Mutations in an antibody Fv against an addiction module antidote protein

The target is an addiction module antidote protein from Gammaproteobacteria: MTDKLIPFDIVDYLDSEEAIAEYLSQVQAEGDPDELQRALIYVAKAREILRAKSERSSLDIKPAE

The starting antibody Fv is: VH: QVQLVQSGAEVKKPGASVKVSCKASGYNFRLNNINWMRQAPGQGLEWMGWIVPIARETKYADKFQGRVTFTLDTSISTAYMELSRLRSDDTAVYYCAKSTITNSRPFNYWGQGTLVTVSS VL: DVVMTQSPLSLPVTLGQPASISCRSSQSLLYSDGKNYLHWYLQKPGQSPQLLIYKASRRFSGVPDRFSGSGSGTDFTLKISRVEAEDVGVYYCMQSLQEPYTFGQGTKLEIK

Here is the predicted structure of the unmutated complex.
């Protein structure tokens, strides 16, 4: 479900560890504790999706997302 | 340093189109949004919409839907706003401004503004 | 649309005196994270607007501590503890909770 503050799901664009690192670096540099807390939630979701895709790919199972 | 530099002033006739550019520097263009605002002479600020470089998505305020288009050239970190079927009440200073990807600090840096004059 | 109503619209102030600007929204600006998505901007004469306060009470980088914001829900206040000549301009509140994003009418602060 898309966050009300933006009408698209940022998690869809955190599709690699490089993208996640770039996003976190940006949020940390901005120094807003609320945004960092929110970003860690988004990153946790993105990493879960990446882990699931990696496991399914090695087992030839359809990706969850 | 964060900088947004806009194209120069334009004079247009009713019915024409105008395209304003906004070149960004000093920040991660892909991970920040561009918003467009305008301000008629002696009046307040009006939001026109946003474009999200990472998602390549746009949102237009209903008032401008069908007349405005936002585009990007990511190779030169530049956003564009095109307004068509101009009329005299479109005379305004047009601004681009950046926001963080989740709009936690909206319009934290602004371009210098572009005066568009529409006269018959 | 969320209507933003500022008062006063014209604010003549003596140098060194405090100033206070009110902003009222037609809907609550309190988000589920406990923060109010209400922001304050200053447009000095001949310049672009600049961000002063975000999320109702947080000063943006480089903004002097004589500026403070407060309020929650639908009623918000910007205060300047001691007005300086450089504070002249038009102050706008803006909400970013619901599209279209909307501004108040502006409050013109002048030195009398």

Antibody residues carry H: or L: for the heavy or light chain, target residues have no prefix, and numbering is sequential along each chain. All structures and effects on binding are computed, and none has been tested experimentally.

The site has a hydrophobic part and an acidic part. The target's loop residues L5, P7 and F8, with helical Y13 and Y23, meet CDR-H2, H:I101 and the tyrosines of CDR-L1. Among the acids, E22 faces CDR-H1, while E30, D32, D34 and E35 face CDR-H3 and basic residues of the light chain.

We begin with H:R30->K/H:L31->F/H:N33->F in CDR-H1. The arginine forms a salt bridge with E22, the leucine rests against that glutamate, and the asparagine has no stable partner. The variant is predicted to improve binding and becomes the working design. H:K30 keeps the bridge, H:F31 spreads across I10, E22, Y23 and Q26, and H:F33 covers P7 and F8. The rings probably help by burying hydrophobic surface, though the three mutations cannot be separated.

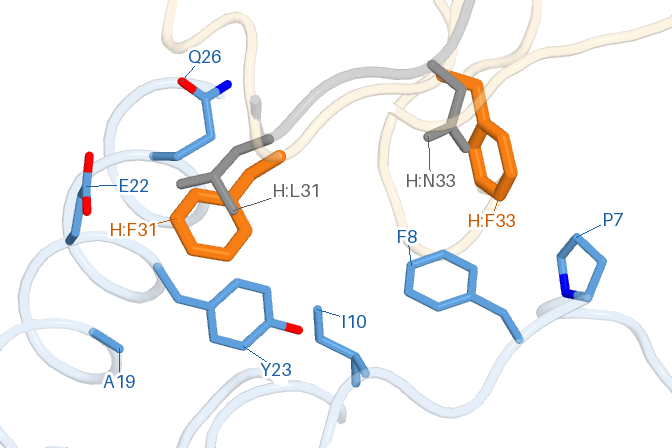
H:L31->F/H:N33->F near P7, F8, I10, A19, E22, Y23 and Q26, with old side chains gray, new ones orange and target residues blue. In every panel, a dashed line is a polar contact in that particular model; the text counts only contacts that most of the models share.

In H:N32->S/H:A55->S, the asparagine only grazes Q26 and E30, while the CDR-H2 alanine sits against F8 and Y13. The pair is predicted to be neutral and is not kept. H:S32 makes no lasting contact, and H:S55 retains Y13 alone, suggesting that the alanine's contact with F8 matters little.

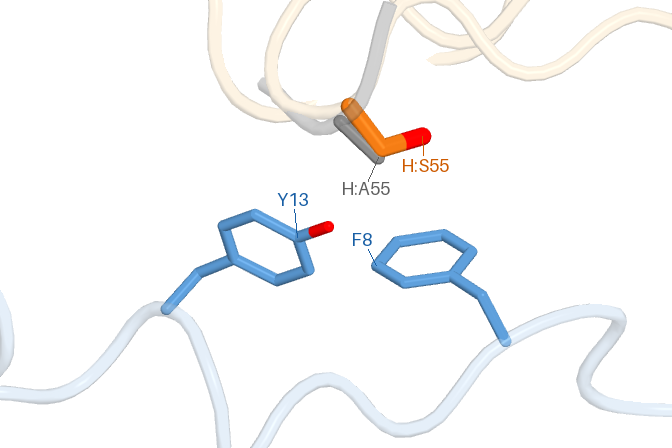
H:A55->S beside F8 and Y13.

Next is H:T100->H/H:R105->H/L:Y37->D. In CDR-H3, the threonine touches E30 and hydrogen-bonds to E35, and the arginine engages both the charge and backbone of E30. The CDR-L1 tyrosine lies against L5. The predicted effect is strongly negative. The complex cannot be modeled reliably, so new contacts are uncertain. Removing a positive charge and adding a negative one plausibly suits this acidic target poorly.

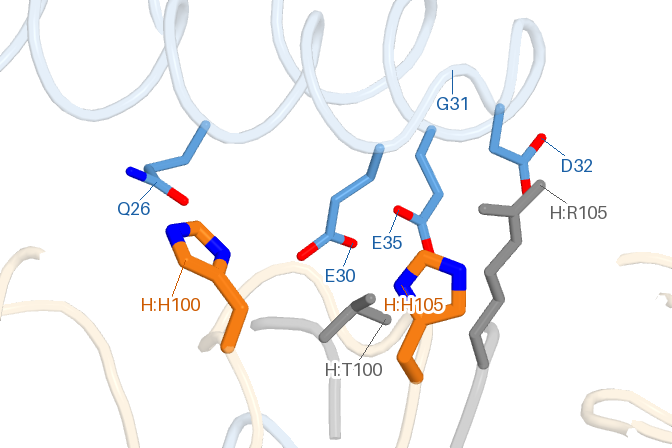
H:T100->H/H:R105->H with Q26, E30, G31, D32 and E35.

H:N28->L/H:T102->W replaces an asparagine hydrogen-bonded to E22 and Q26, and a threonine that bonds to E35 and touches I6 and R38. This is expected to reduce affinity. H:L28 keeps the backbone bond to Q26 but cannot bond to E22 through its side chain, and H:W102 merely brushes the threonine's former neighbors. Lost polar bonds or a poorly fitting indole could be responsible.

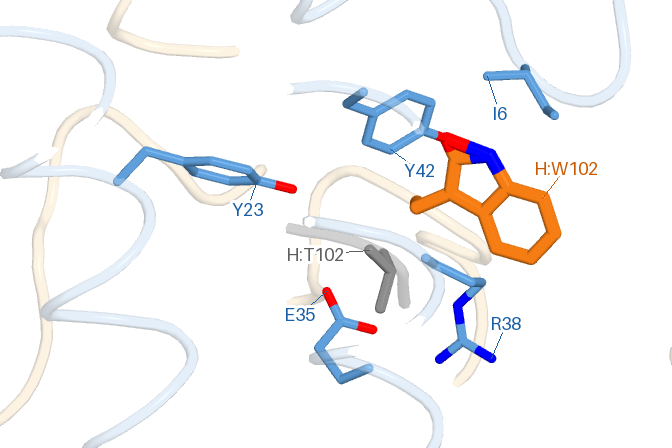
H:T102->W with I6, Y23, E35, R38 and Y42.

H:N28->D/H:N103->T changes the same partner of E22 and Q26, along with a CDR-H3 asparagine that hardly reaches L5. The combination is predicted to be beneficial and is carried forward. H:T103 nestles against L5, I6 and R38 and hydrogen-bonds to E35 and R38. H:D28 holds Q26 but puts a negative charge near E22, so the change at H:103 seems the likelier source of the gain, although it is not isolated.

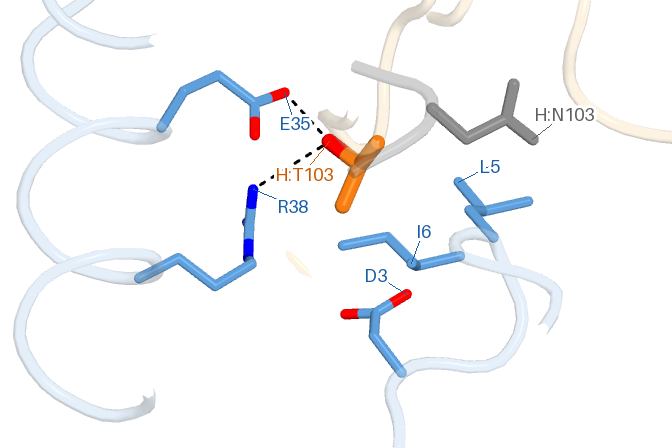
H:N103->T among D3, L5, I6, E35 and R38.

H:I54->V/H:T103->G trims a CDR-H2 contact with F8 and Y13 and removes the threonine side chain just placed by E35 and R38. Predicted binding is essentially unchanged, and the working design stays. H:V54 keeps both aromatic partners, while H:G103 loses the threonine's contacts. Those contacts therefore look dispensable, unless gains elsewhere, such as a bond from H:E57 to Y13, compensate.

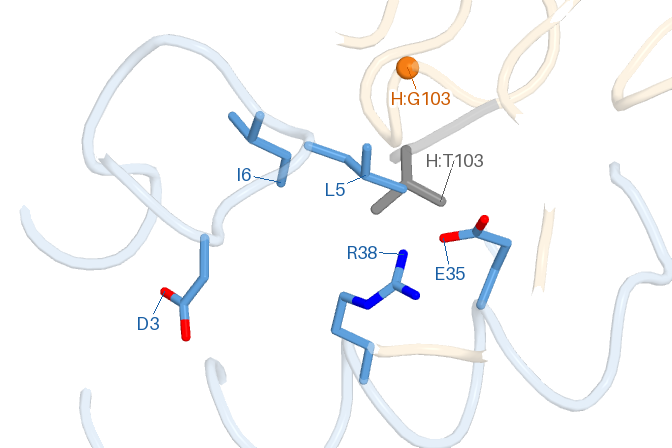
H:T103->G among D3, L5, I6, E35 and R38.

H:K30->H/H:W50->I/L:R58->Q involves three loops: the lysine pairs with E22, the CDR-H2 tryptophan lies on P7, and the CDR-L2 arginine pairs with D32. The variant is predicted to impair binding severely. None of the replacements holds a steady contact. Losing two salt bridges and the packing of a ring against proline probably loosens several parts of the interface at once.

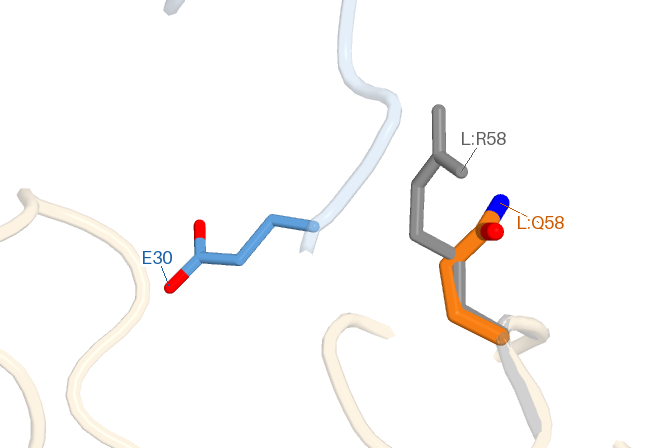
L:R58->Q with E30, the old binder superposed on the new pose.

With H:S104->H/L:Y54->R/L:R58->H, we alter a serine bonded to E30 and E35, a framework tyrosine that touches D32 and bonds to the E30 backbone, and the arginine paired with D32. Affinity is expected to fall. H:H104 still bonds to E30 and L:R54 takes over the bridge to D32, while L:H58 disengages. Relocating the bridge apparently does not make up for the lost bonds to E35 and the E30 backbone.

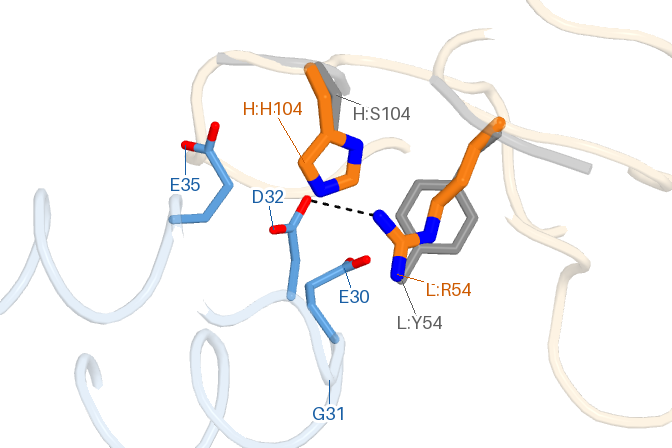
H:S104->H/L:Y54->R beside E30, G31, D32 and E35.

In H:F31->Y/H:S104->E, the phenylalanine starts among I10, L14, A19, E22 and Y23, and the serine bonds to E30 and E35. The predicted effect is negative. The pose shifts, H:Y31 trades L14 and A19 for Q26, and H:E104 forms a salt bridge with R38. A hydroxyl may sit badly in the largely nonpolar patch, and the new carboxylate also lies against acidic E35.

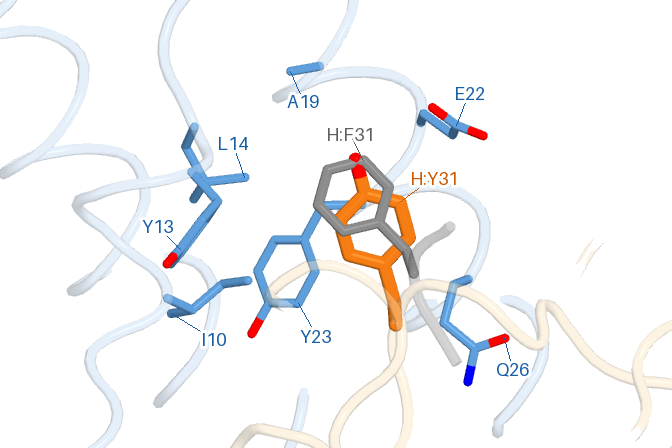
H:F31->Y with I10, Y13, L14, A19, E22, Y23 and Q26.

H:F31->R/L:R58->N takes the ring out of that same patch and replaces the arginine at D32. This is predicted to be highly deleterious. H:R31 touches only A19, L:N58 finds no partner, and the bridge from H:K30 to E22 disappears. Even on an acidic target, a positive charge seems a poor substitute for hydrophobic packing here, though the light-chain mutation may share the cost.

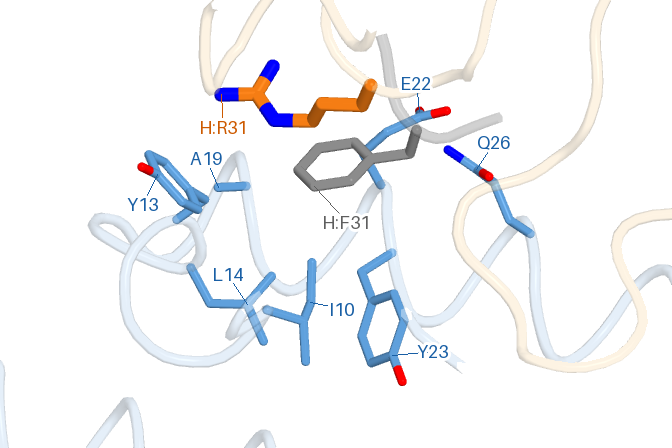
H:F31->R with I10, Y13, L14, A19, E22, Y23 and Q26.

Then comes H:Y27->D/H:R105->P/L:Y37->A. H:Y27 skims Q26 and L:Y37 touches L5, while H:R105, in the current working design, lies against P7 and bonds to the L5 backbone. A large reduction in affinity is expected. All three positions lose contact, and H:S104 gives up its bonds to E30 and E35. Proline may distort CDR-H3, while alanine is probably too short to cover L5.

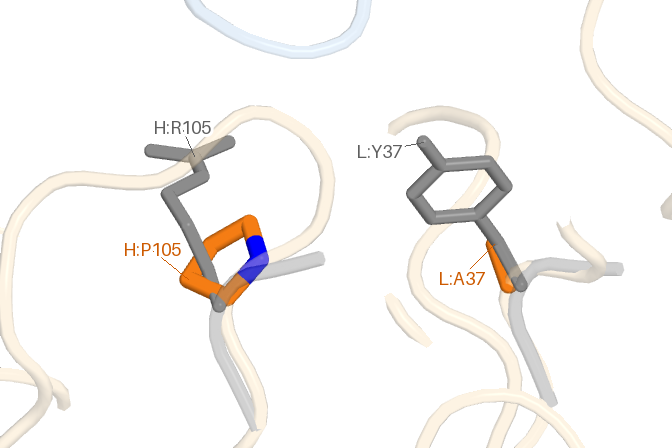
H:R105->P/L:Y37->A, the old binder superposed on the new pose, with no target residue drawn.

H:K30->Y/H:R105->I replaces the lysine paired with E22 and the arginine at L5 and P7. The pair is predicted to impair binding. H:Y30 has no stable contact, and H:I105 leans on E30 instead. Neither side chain can form a salt bridge, nor can isoleucine's donate a hydrogen bond, which may explain the loss.

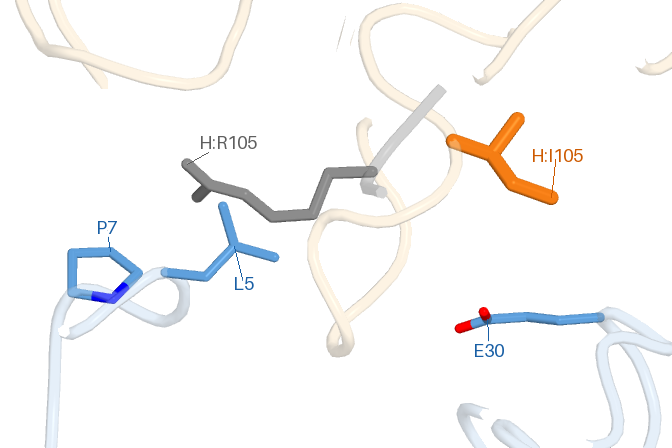
H:R105->I with L5, P7 and E30.

H:F33->Y/H:I54->V concerns two residues around F8, the first also touching P7 and the second Y13. The predicted effect is neutral, and neither mutation is adopted. Both replacements keep the same partners, so this part of the interface seems to accept an added hydroxyl and a slightly shorter aliphatic side chain.

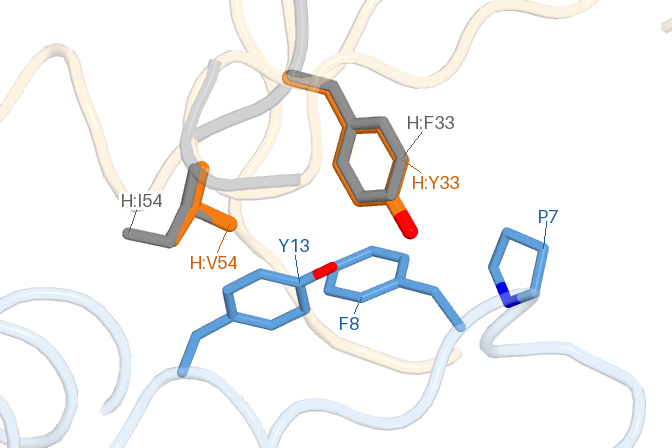
H:F33->Y/H:I54->V around P7, F8 and Y13.

In H:T100->N/H:T102->L, the first threonine touches Q26 and V27 and bonds to E30, and the second lies against V27, E30 and E35. The variant is predicted to be strongly deleterious. H:N100 only touches E30, H:L102 extends to Y23, A39 and Y42, and H:N32 and H:S104 lose hydrogen bonds. Despite the leucine's wider reach, larger side chains may disturb the loop's polar fit around E30.

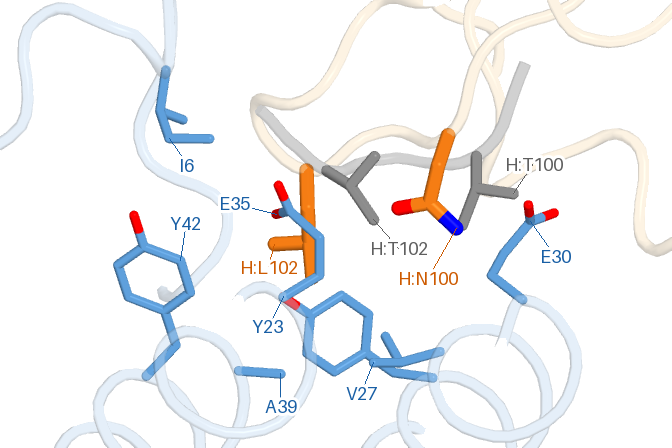
H:T100->N/H:T102->L with I6, Y23, V27, E30, E35, A39 and Y42.

H:R105->V/L:K55->Y changes the arginine at L5 and P7 and a CDR-L2 lysine that bridges D32 and E35. This is expected to reduce affinity sharply. Neither new residue engages the target steadily, and H:F31 slips off L14 and A19. The acidic cluster probably needs the lysine's charge, although the arginine's loss may matter as much.

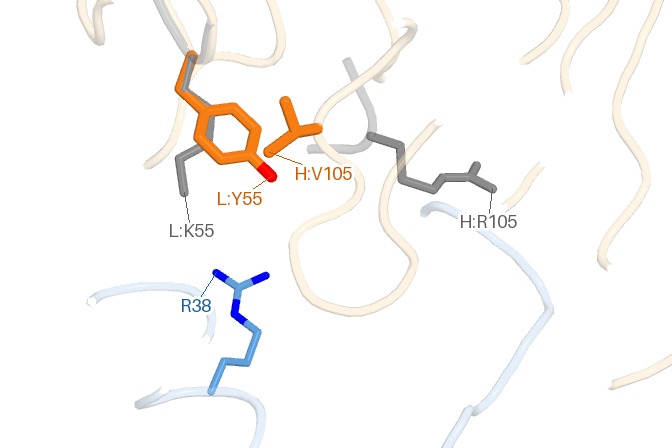
H:R105->V/L:K55->Y with R38, the old binder superposed on the new pose.

H:D28->S/H:K30->R returns to CDR-H1, where the aspartate contacts Q26 close to E22 and the lysine pairs with E22. The variant is expected to enhance affinity and becomes the working design. H:S28 hydrogen-bonds to E22 while keeping Q26, and the restored H:R30 both packs against E22 and forms the bridge. Relief of charge repulsion and closer packing are both plausible contributors.

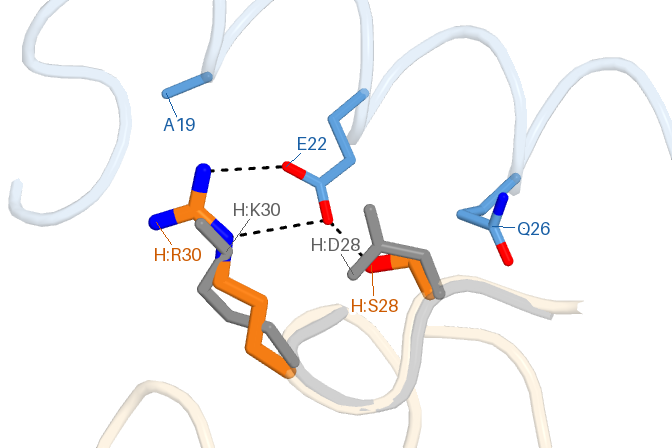
H:D28->S/H:K30->R beside A19, E22 and Q26.

H:R30->S/H:I101->Y replaces that partner of E22 and the CDR-H3 isoleucine lying against F8 and Y23. The predicted effect is large and negative. H:S30 scarcely reaches E22, whereas H:Y101 adds P7, I10 and a bond to the F8 backbone. The lost bridge and a lost bond from H:S104 to E35 may contribute, but the contacts do not fully explain so large a drop.

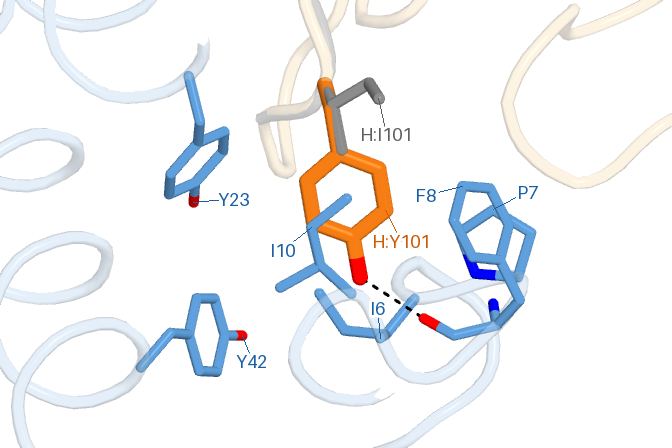
H:I101->Y with I6, P7, F8, I10, Y23 and Y42.

The best design overall carries H:N28->S/H:L31->F/H:N33->F/H:N103->T and is predicted to bind far better than the start: VH: QVQLVQSGAEVKKPGASVKVSCKASGYSFRFNFINWMRQAPGQGLEWMGWIVPIARETKYADKFQGRVTFTLDTSISTAYMELSRLRSDDTAVYYCAKSTITTSRPFNYWGQGTLVTVSS VL: DVVMTQSPLSLPVTLGQPASISCRSSQSLLYSDGKNYLHWYLQKPGQSPQLLIYKASRRFSGVPDRFSGSGSGTDFTLKISRVEAEDVGVYYCMQSLQEPYTFGQGTKLEIK

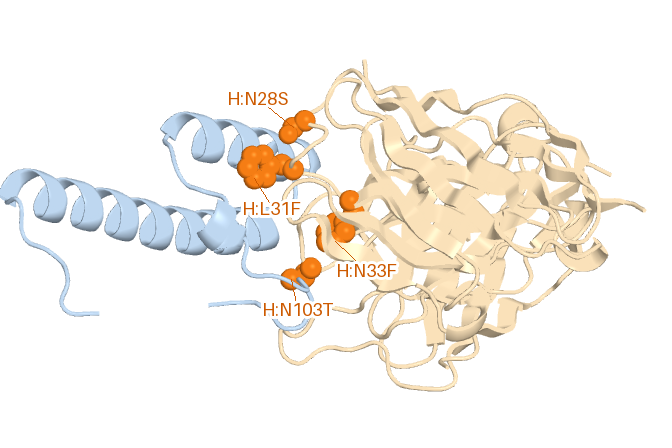
The final complex, with the target pale blue, the binder pale orange and side chains that differ from the start as orange spheres.

On this target, the predictions favor hydrophobic cover for the nonpolar surface: phenylalanine at H:31 against I10, L14, A19 and Y23, phenylalanine or tyrosine at H:33 over P7 and F8, and aliphatic side chains at H:54 and H:101 around F8. H:W50 and L:Y37 extend that cover over P7 and L5. For the acidic surface, they favor a basic residue at H:30 and a small neutral hydrogen-bond donor at H:28 beside E22, with L:K55 and L:R58 facing the cluster around D32. CDR-H3 fares best with small hydroxyl side chains at H:100, H:102 and H:104 and arginine at H:105, while H:103 accepts threonine or glycine.

Since the mutations come in groups, these preferences are inferences. The predictions argue against stripping basic residues, placing acids beside the target's carboxylates, making H:31 more polar, and enlarging H:100 to H:102 or H:104, even when the larger side chain reaches more of the target.